Reading an antibody interface on a helix-turn-helix protein

A lysine projects from a helix of our target, a DNA-binding helix-turn-helix protein, offering a binder both a positive charge and a long hydrocarbon stem. Facing it is an antibody Fv with a heavy chain (HC) and a light chain (LC). All structures and outcomes here are computed, so experiments might tell a different story.

The target: MCETDLQMPNLGLRIKTQLVAHGYTQKDAAGVLGISEATLSNKITGKIKFRAEEIASLAYWLGVPSDGLLGLKPLEVA

The starting antibody: VH: QVQLQESGPGLVKPSETLSLTCTVSGFSVSGYSLHWVRQAPGKGLEWLGVIFTDGETDYNTPFTSRLTISVDTSKNQFSLKLSSVTAADTAVYYCARLGGGAINHWGQGTLVTVSS VL: EIVLTQSPDFQSVTPKEKVTITCRASQSVRKFLHWYQQKPDQSPKLLIKHATELASGIPSRFSGSGSGTDFTLTINSLEAEDAATYYCQQVHTLPFTFGQGTKLEIK

The two are predicted to dock like this:
Amino acid sequence: MCETDLQMPNLGLRIKTQLVAHGYTQKDAAGVLGISEATLSNKITGKIKFRAEEIASLAYWLGVPSDGLLGLKPLEVA
Amino acid sequence: QVQLQESGPGLVKPSETLSLTCTVSGFSVSGYSLHWVRQAPGKGLEWLGVIFTDGETDYNTPFTSRLTISVDTSKNQFSLKLSSVTAADTAVYYCARLGGGAINHWGQGTLVTVSS
Amino acid sequence: EIVLTQSPDFQSVTPKEKVTITCRASQSVRKFLHWYQQKPDQSPKLLIKHATELASGIPSRFSGSGSGTDFTLTINSLEAEDAATYYCQQVHTLPFTFGQGTKLEIK
């Protein structure tokens, strides 16, 4: 299901937690998505929304299911 | 060389605000998630909270109403304020940097005693 | 919140013995579990990160294993300087939590 509004409560917090747990930086994540750090920061804080493909890319890179980042299921190995 | 050092009053009166500063060197406070951990005398480690690189914070559940973590990038410092303290808040307070997924650098710790 | 339960709380051990400390998580933390050593009046020191990775400068007699909910720290031949309190920590889910600690003393 592709939704135009994939910004769930705490999505940014779950992403930051996974970055910290992996030892990745927001710069690393911005590189993965092909966006600036400033743009990623605005997406993480909820000022602008993530695209569905961005969430999928982060989930793949972090090794978690997309539903886990969205808070629909527990964060487990995909 | 990465270093973290806590500073602040060692004695705080009940109901007042405990205020500590962590001064860092060898890295920028803007580059890492920064954490506070405490340890009551003879007890285990208790994670208090984090300030992320974007300036947002998250606090452990018992502290959500009393704790403030903030950063001062111009001084390369971050701080902790804990309001309405009681004797239960007597502890050694550590500032910490999480790197590579784990806390790999700790301050030396500072004892704060809450007493009349 | 994810509760980490260590066993044992305390152990008196003889040098050269193999020591095993366990940490059980109330729900899966995958591999995002760390081990710290704390000697009296000192800051904690990172021993093992991500369940199995030996931290820089840590002797090879220390090792970690496990994933999911059950984790083990092993000291293969205990030395006198290993007398300390050991903590596990999870960083999988906020709030981050520590185990209650395991104190090792030398007989």

Numbering runs sequentially along each chain. Antibody residues carry HC or LC, and all others belong to the target. Each mutant is made from the running best, initially the starting antibody, and compared with it.

LC H50 hydrogen-bonds to the backbone of target A21. With LC H50→I, is binding increased, decreased or unchanged?

Result: greatly decreased, in the prediction. The mutant has no reliable bound structure, but isoleucine cannot make that hydrogen bond, which probably matters.

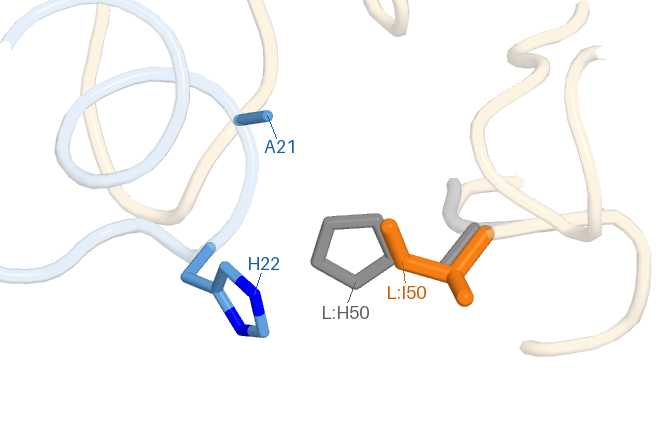
LC H50→I near target A21 and H22, overlaid on the earlier pose, with the old side chain gray, the new one orange and target residues blue. Only one of the repeated predictions is pictured each time, with dashes for its possible hydrogen bonds; only those that persist from model to model count as bonds in the text.

HC F52 rests against target L13, K16 and V20. What does HC F52→E do to affinity?

Result: it lowers predicted affinity. The model cannot place this mutant confidently. Even beside a lysine, a carboxylate seems a poor substitute for a ring covering nonpolar surface.

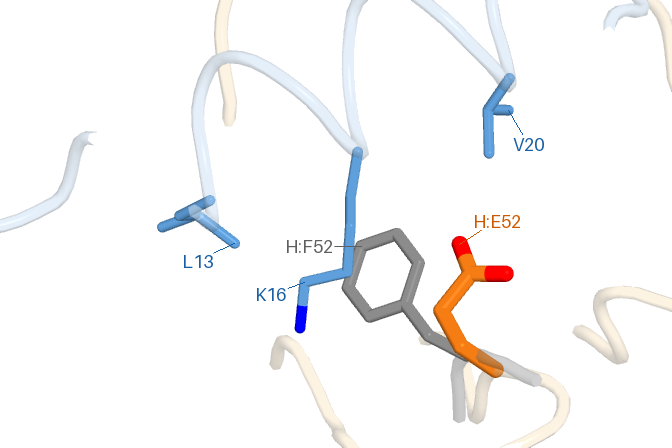
HC F52→E on the earlier pose, with target L13, K16 and V20.

HC L98 touches target V20. How does HC L98→I change binding?

Result: it boosts predicted binding and is carried forward. Isoleucine still meets V20, and its branching may fit better there. Elsewhere, LC S28 gains contact with E76, while LC R30 leaves V77 and LC H92 loses its hydrogen bond to the L75 backbone.

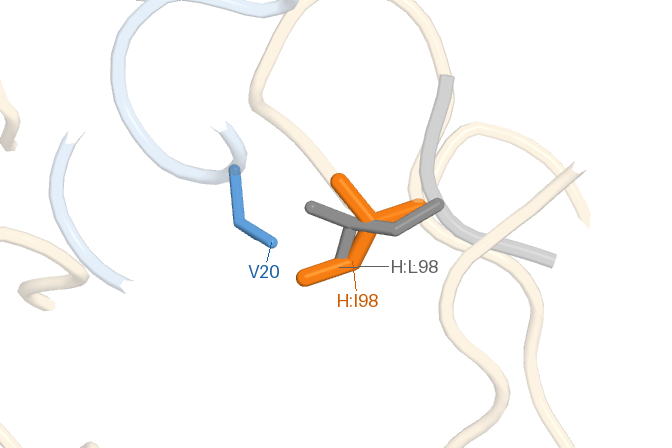
HC L98→I beside target V20.

LC L94 lies against target L13 and T17. Does binding survive LC L94→S intact?

Result: no, it is predicted to weaken sharply. No convincing complex emerges, and serine is probably too small and polar to cover this patch.

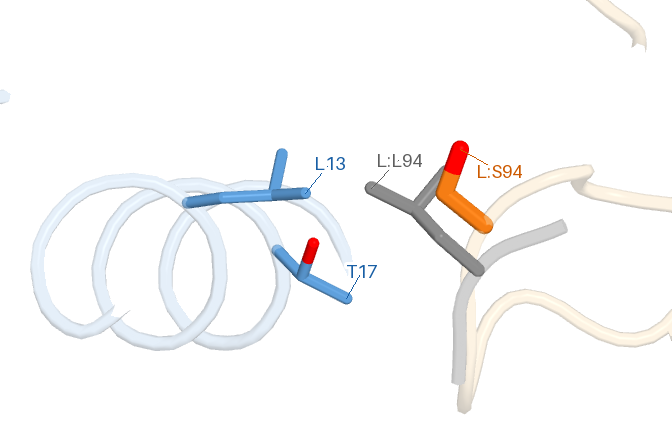
LC L94→S with target L13 and T17.

LC F32 contacts target A21 and H22, while LC H92 touches L75 and hydrogen-bonds through its own backbone to Q18. Suppose we introduce LC F32→L and LC H92→N: what happens?

Result: computed binding increases greatly, and both replacements join the running best. Leucine keeps the ring's partners, while asparagine keeps the Q18 bond and adds one to the L75 backbone. LC H50 also gains H22, and LC F96 loses V20. The added hydrogen bond may help, but neither replacement can take the credit alone.

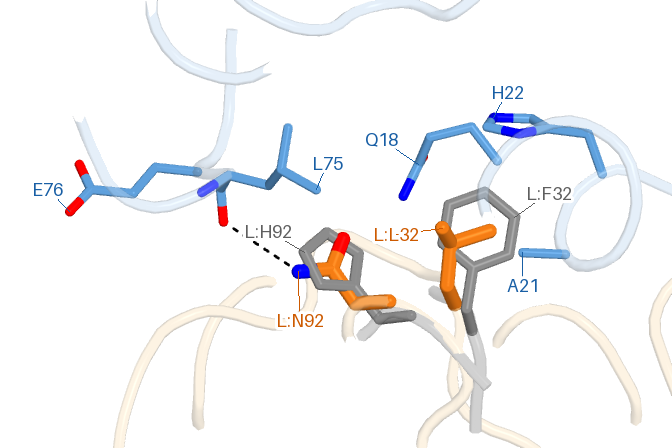
LC F32→L and LC H92→N with target Q18, A21, H22, L75 and E76.

LC F96 now sits against target T17. Would you class binding after LC F96→W as increased, decreased or unchanged?

Result: predicted to be much decreased. The bound arrangement is uncertain, and the larger ring may simply lack room.

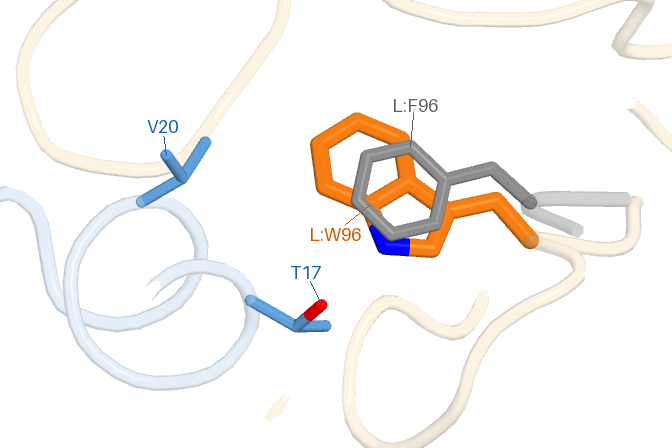
LC F96→W with target T17 and V20.

HC I98 contacts target V20, and HC G100 grazes G23. What do HC I98→L and HC G100→I together do to affinity?

Result: they lower modelled affinity steeply, leaving no dependable pose. The pair undoes an earlier gain and adds bulk where the loop may need glycine, so the blame could be shared.

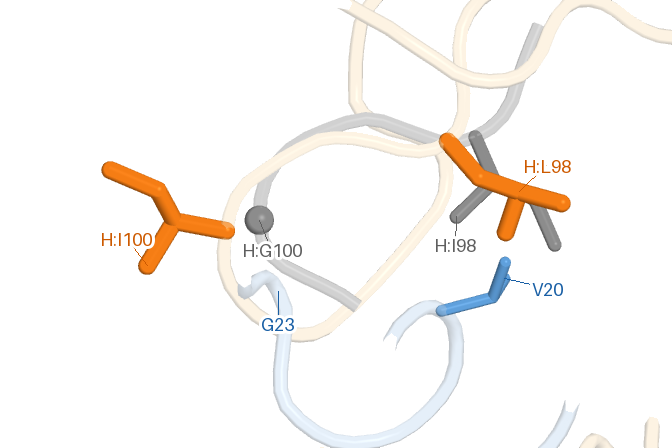
HC I98→L and HC G100→I with target V20 and G23.

HC D54 lies against target K16 in a salt bridge, and LC N92 hydrogen-bonds to Q18 and L75. Briefly, how do HC D54→W and LC N92→S change binding?

Result: they severely erode predicted binding. The complex is poorly defined. Tryptophan cannot form the salt bridge and serine may not reach L75, though we cannot separate these effects.

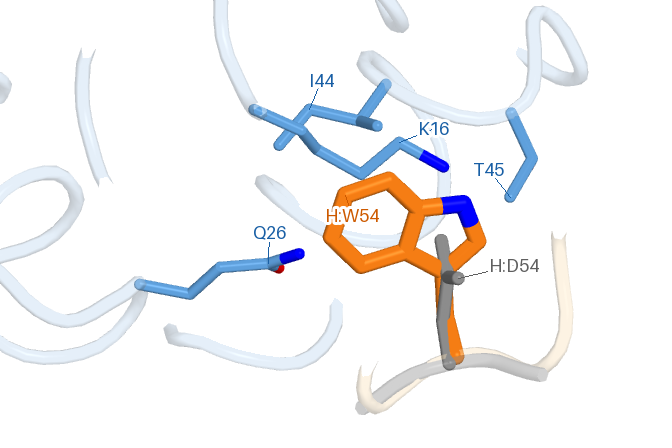
HC D54→W on the earlier pose, with target K16, Q26, I44 and T45.

LC V91 nestles against target A21. Does binding come through LC V91→L intact?

Result: no, it weakens greatly in the model. Leucine still touches A21, while LC R30 loses a hydrogen bond to the L62 backbone. Crowding is possible, but the contacts hardly explain so large a loss.

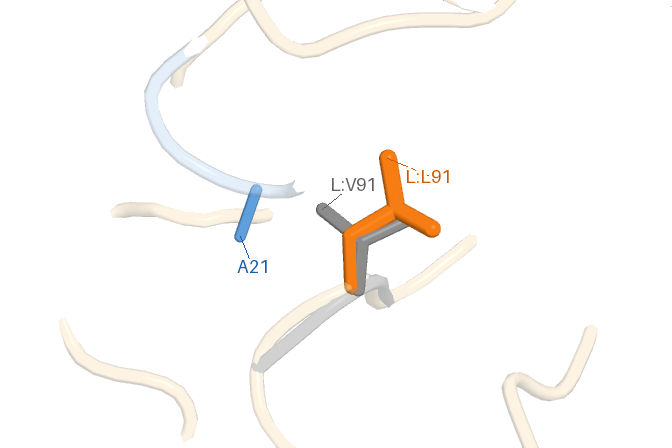
LC V91→L beside target A21.

HC E56 forms a salt bridge with target K16, and HC I98 meets V20. If we introduce HC E56→D and HC I98→L, what happens?

Result: predicted binding decreases. Aspartate keeps the salt bridge, but leucine only brushes V20, which suggests looser packing as the cause.

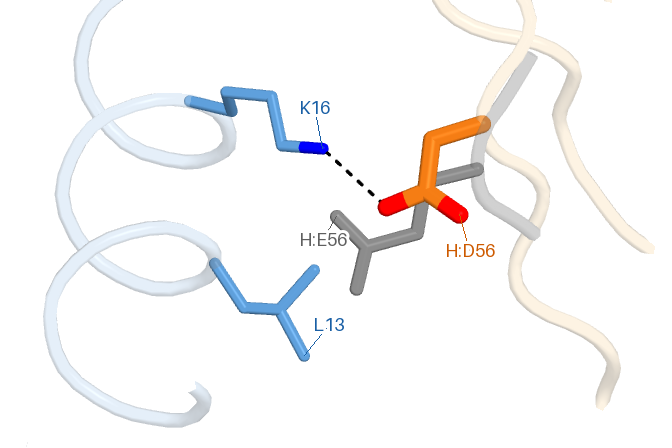
HC E56→D with target L13 and K16.

LC L32 covers target A21 and H22. Is binding increased, decreased or unchanged by LC L32→N?

Result: heavily decreased, according to the model, which settles on no clear pose. Asparagine is close to leucine in size, so this position probably needs the nonpolar surface that both leucine and phenylalanine supply.

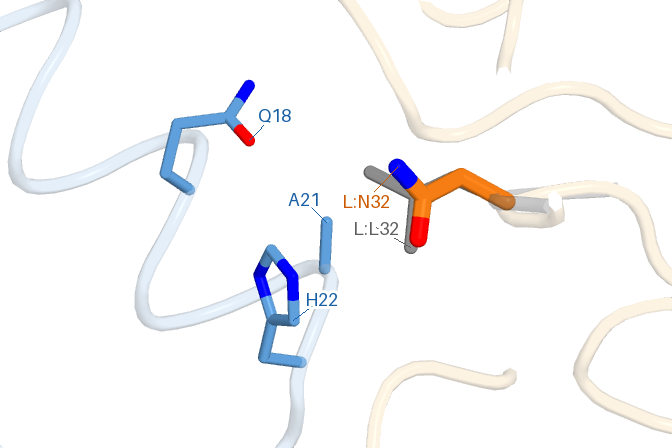
LC L32→N on the earlier pose, with target Q18, A21 and H22.

Return to HC E56 and its salt bridge with target K16. What does HC E56→D alone do to affinity?

Result: it leaves predicted affinity about the same, and the running best keeps glutamate. The bridge persists, LC F96 regains V20, and LC R30 loses its bond to L62. Either acid seems to serve, pointing to HC I98→L as the liability when the two were paired.

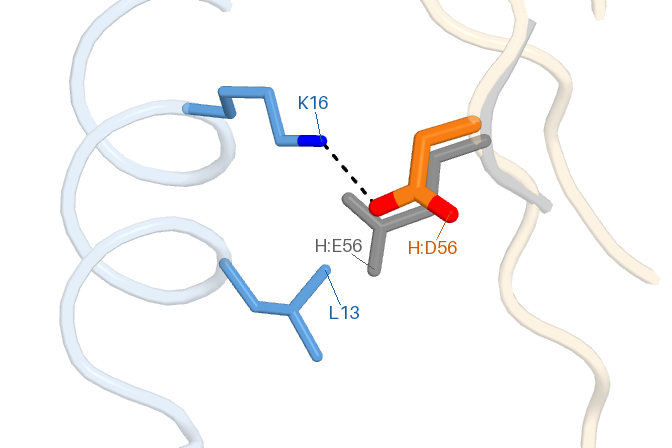
HC E56→D beside target L13 and K16.

HC G101 skims the target from V20 through G23. How, briefly, does HC G101→F change binding?

Result: it erodes computed binding badly. No trustworthy complex forms, perhaps because the loop passes too close to the helix end to admit a ring.

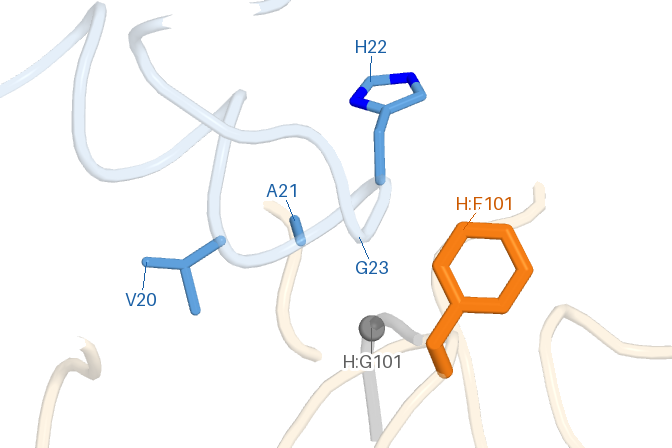
HC G101→F on the earlier pose, with target V20, A21, H22 and G23.

HC D58 leans on target L13. Does binding survive HC D58→Y?

Result: yes, it is predicted to improve, and this mutant becomes the running best. Tyrosine contacts the same leucine, and an aromatic ring plausibly suits that nonpolar partner better than a charged group does.

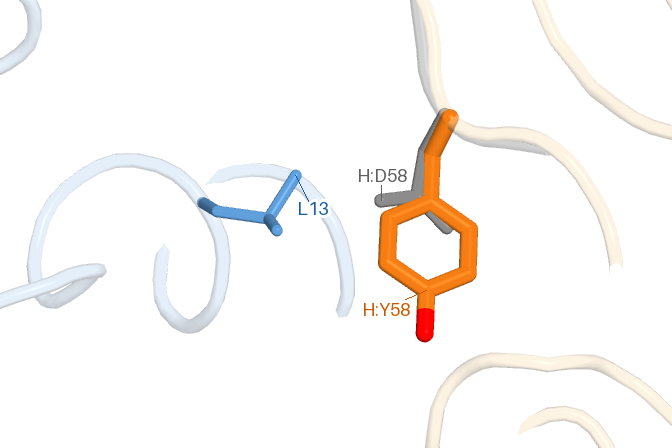
HC D58→Y beside target L13.

LC S28 touches target E76 and hydrogen-bonds to its backbone. Suppose we make LC S28→V: what happens to binding?

Result: it stays roughly put in the prediction, and serine is retained. Valine keeps the contact without the hydrogen bond, suggesting that this bond contributes little.

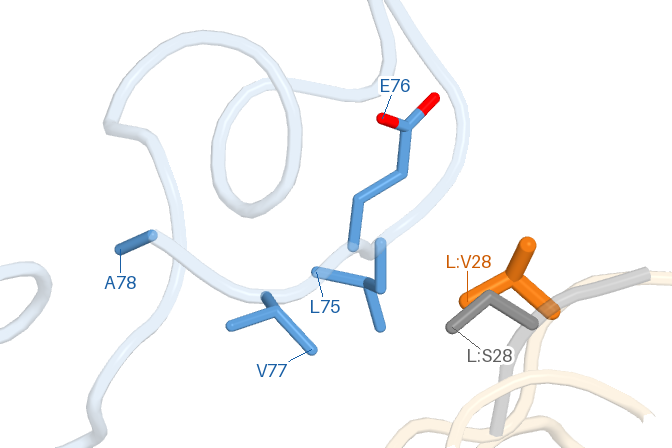
LC S28→V with target L75, E76, V77 and A78.

HC E56 pairs with target K16, while HC G101 lightly brushes V20 through G23. With HC E56→L and HC G101→F, is binding increased, decreased or unchanged?

Result: predicted binding is far lower, with no reliable pose. The phenylalanine does great damage alone, so we cannot tell what losing the salt bridge costs.

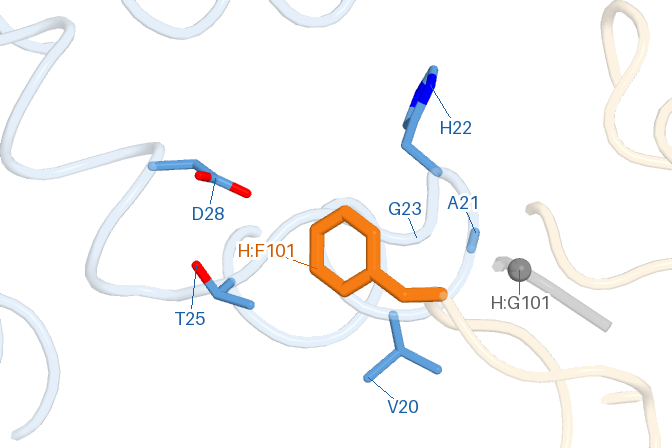
HC G101→F on the earlier pose, with target V20 through G23, T25 and D28.

HC F52 covers target L13, K16 and V20, and HC D54 forms a salt bridge with K16. What do HC F52→H and HC D54→T do to affinity?

Result: they lower expected affinity drastically, and the binder's placement becomes uncertain. A more polar ring, the missing charge or both could be responsible.

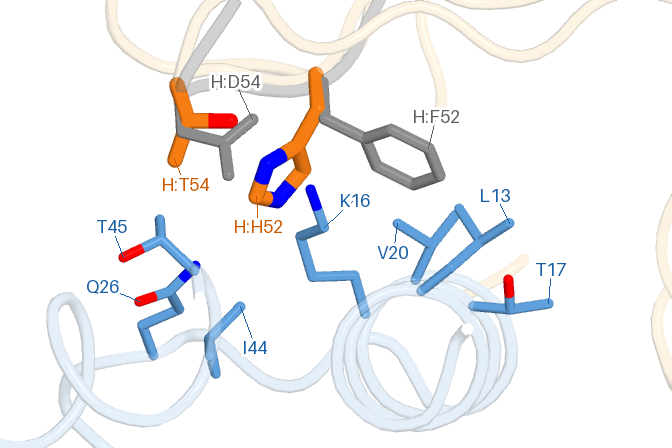
HC F52→H and HC D54→T on the earlier pose, with target residues including L13, K16, T17 and V20.

LC R30 hydrogen-bonds to target Q18 and the L62 backbone, and touches V64 and E76. In short, how does LC R30→H change binding?

Result: it leaves predicted binding much as it is, and arginine stays. Histidine lies against V64 and P65, while LC N92 gains a hydrogen bond to Q18, possibly offsetting the lost interactions.

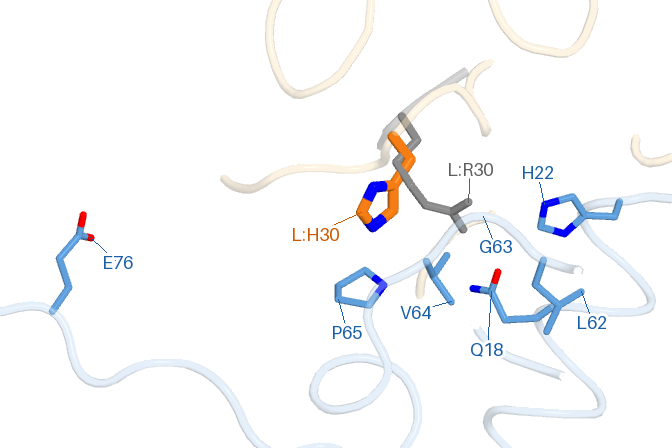
LC R30→H with target residues including Q18, L62, V64, P65 and E76.

The best design overall carries HC D58→Y, HC L98→I, LC F32→L and LC H92→N. It is predicted to bind far better than the start, with a confidently modelled interface.

Its sequence: VH: QVQLQESGPGLVKPSETLSLTCTVSGFSVSGYSLHWVRQAPGKGLEWLGVIFTDGETYYNTPFTSRLTISVDTSKNQFSLKLSSVTAADTAVYYCARIGGGAINHWGQGTLVTVSS VL: EIVLTQSPDFQSVTPKEKVTITCRASQSVRKLLHWYQQKPDQSPKLLIKHATELASGIPSRFSGSGSGTDFTLTINSLEAEDAATYYCQQVNTLPFTFGQGTKLEIK

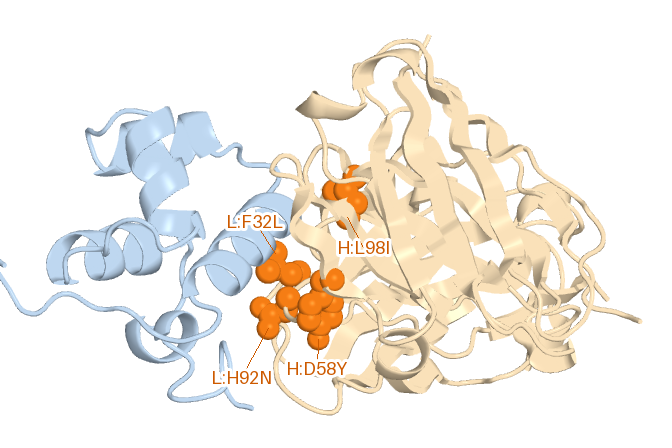
The whole final complex, with the target pale blue, the binder pale orange and side chains that differ from the start as orange spheres.

So what does this target want? The predictions favor well-fitted nonpolar side chains along the helix from L13 to H22. That means aromatic rings at HC 52 and HC 58 around L13, isoleucine at HC 98 against V20, leucine at LC 94 and phenylalanine at LC 96 beside T17, and leucine at LC 32 with valine at LC 91 over A21.

Around that core, the favored design offers K16 acids at HC 54 and HC 56, though neither charge is removed in isolation and either acid serves at HC 56. It meets the target's backbone with LC H50 and LC N92, the latter's benefit seen only alongside LC L32. LC 28 and LC 30 appear more forgiving. The predictions argue against polar replacements at HC 52, LC 32 and LC 94, against giving up the hydrogen-bonding side chain at LC 50, and against extra bulk at LC 91, LC 96 or HC G101.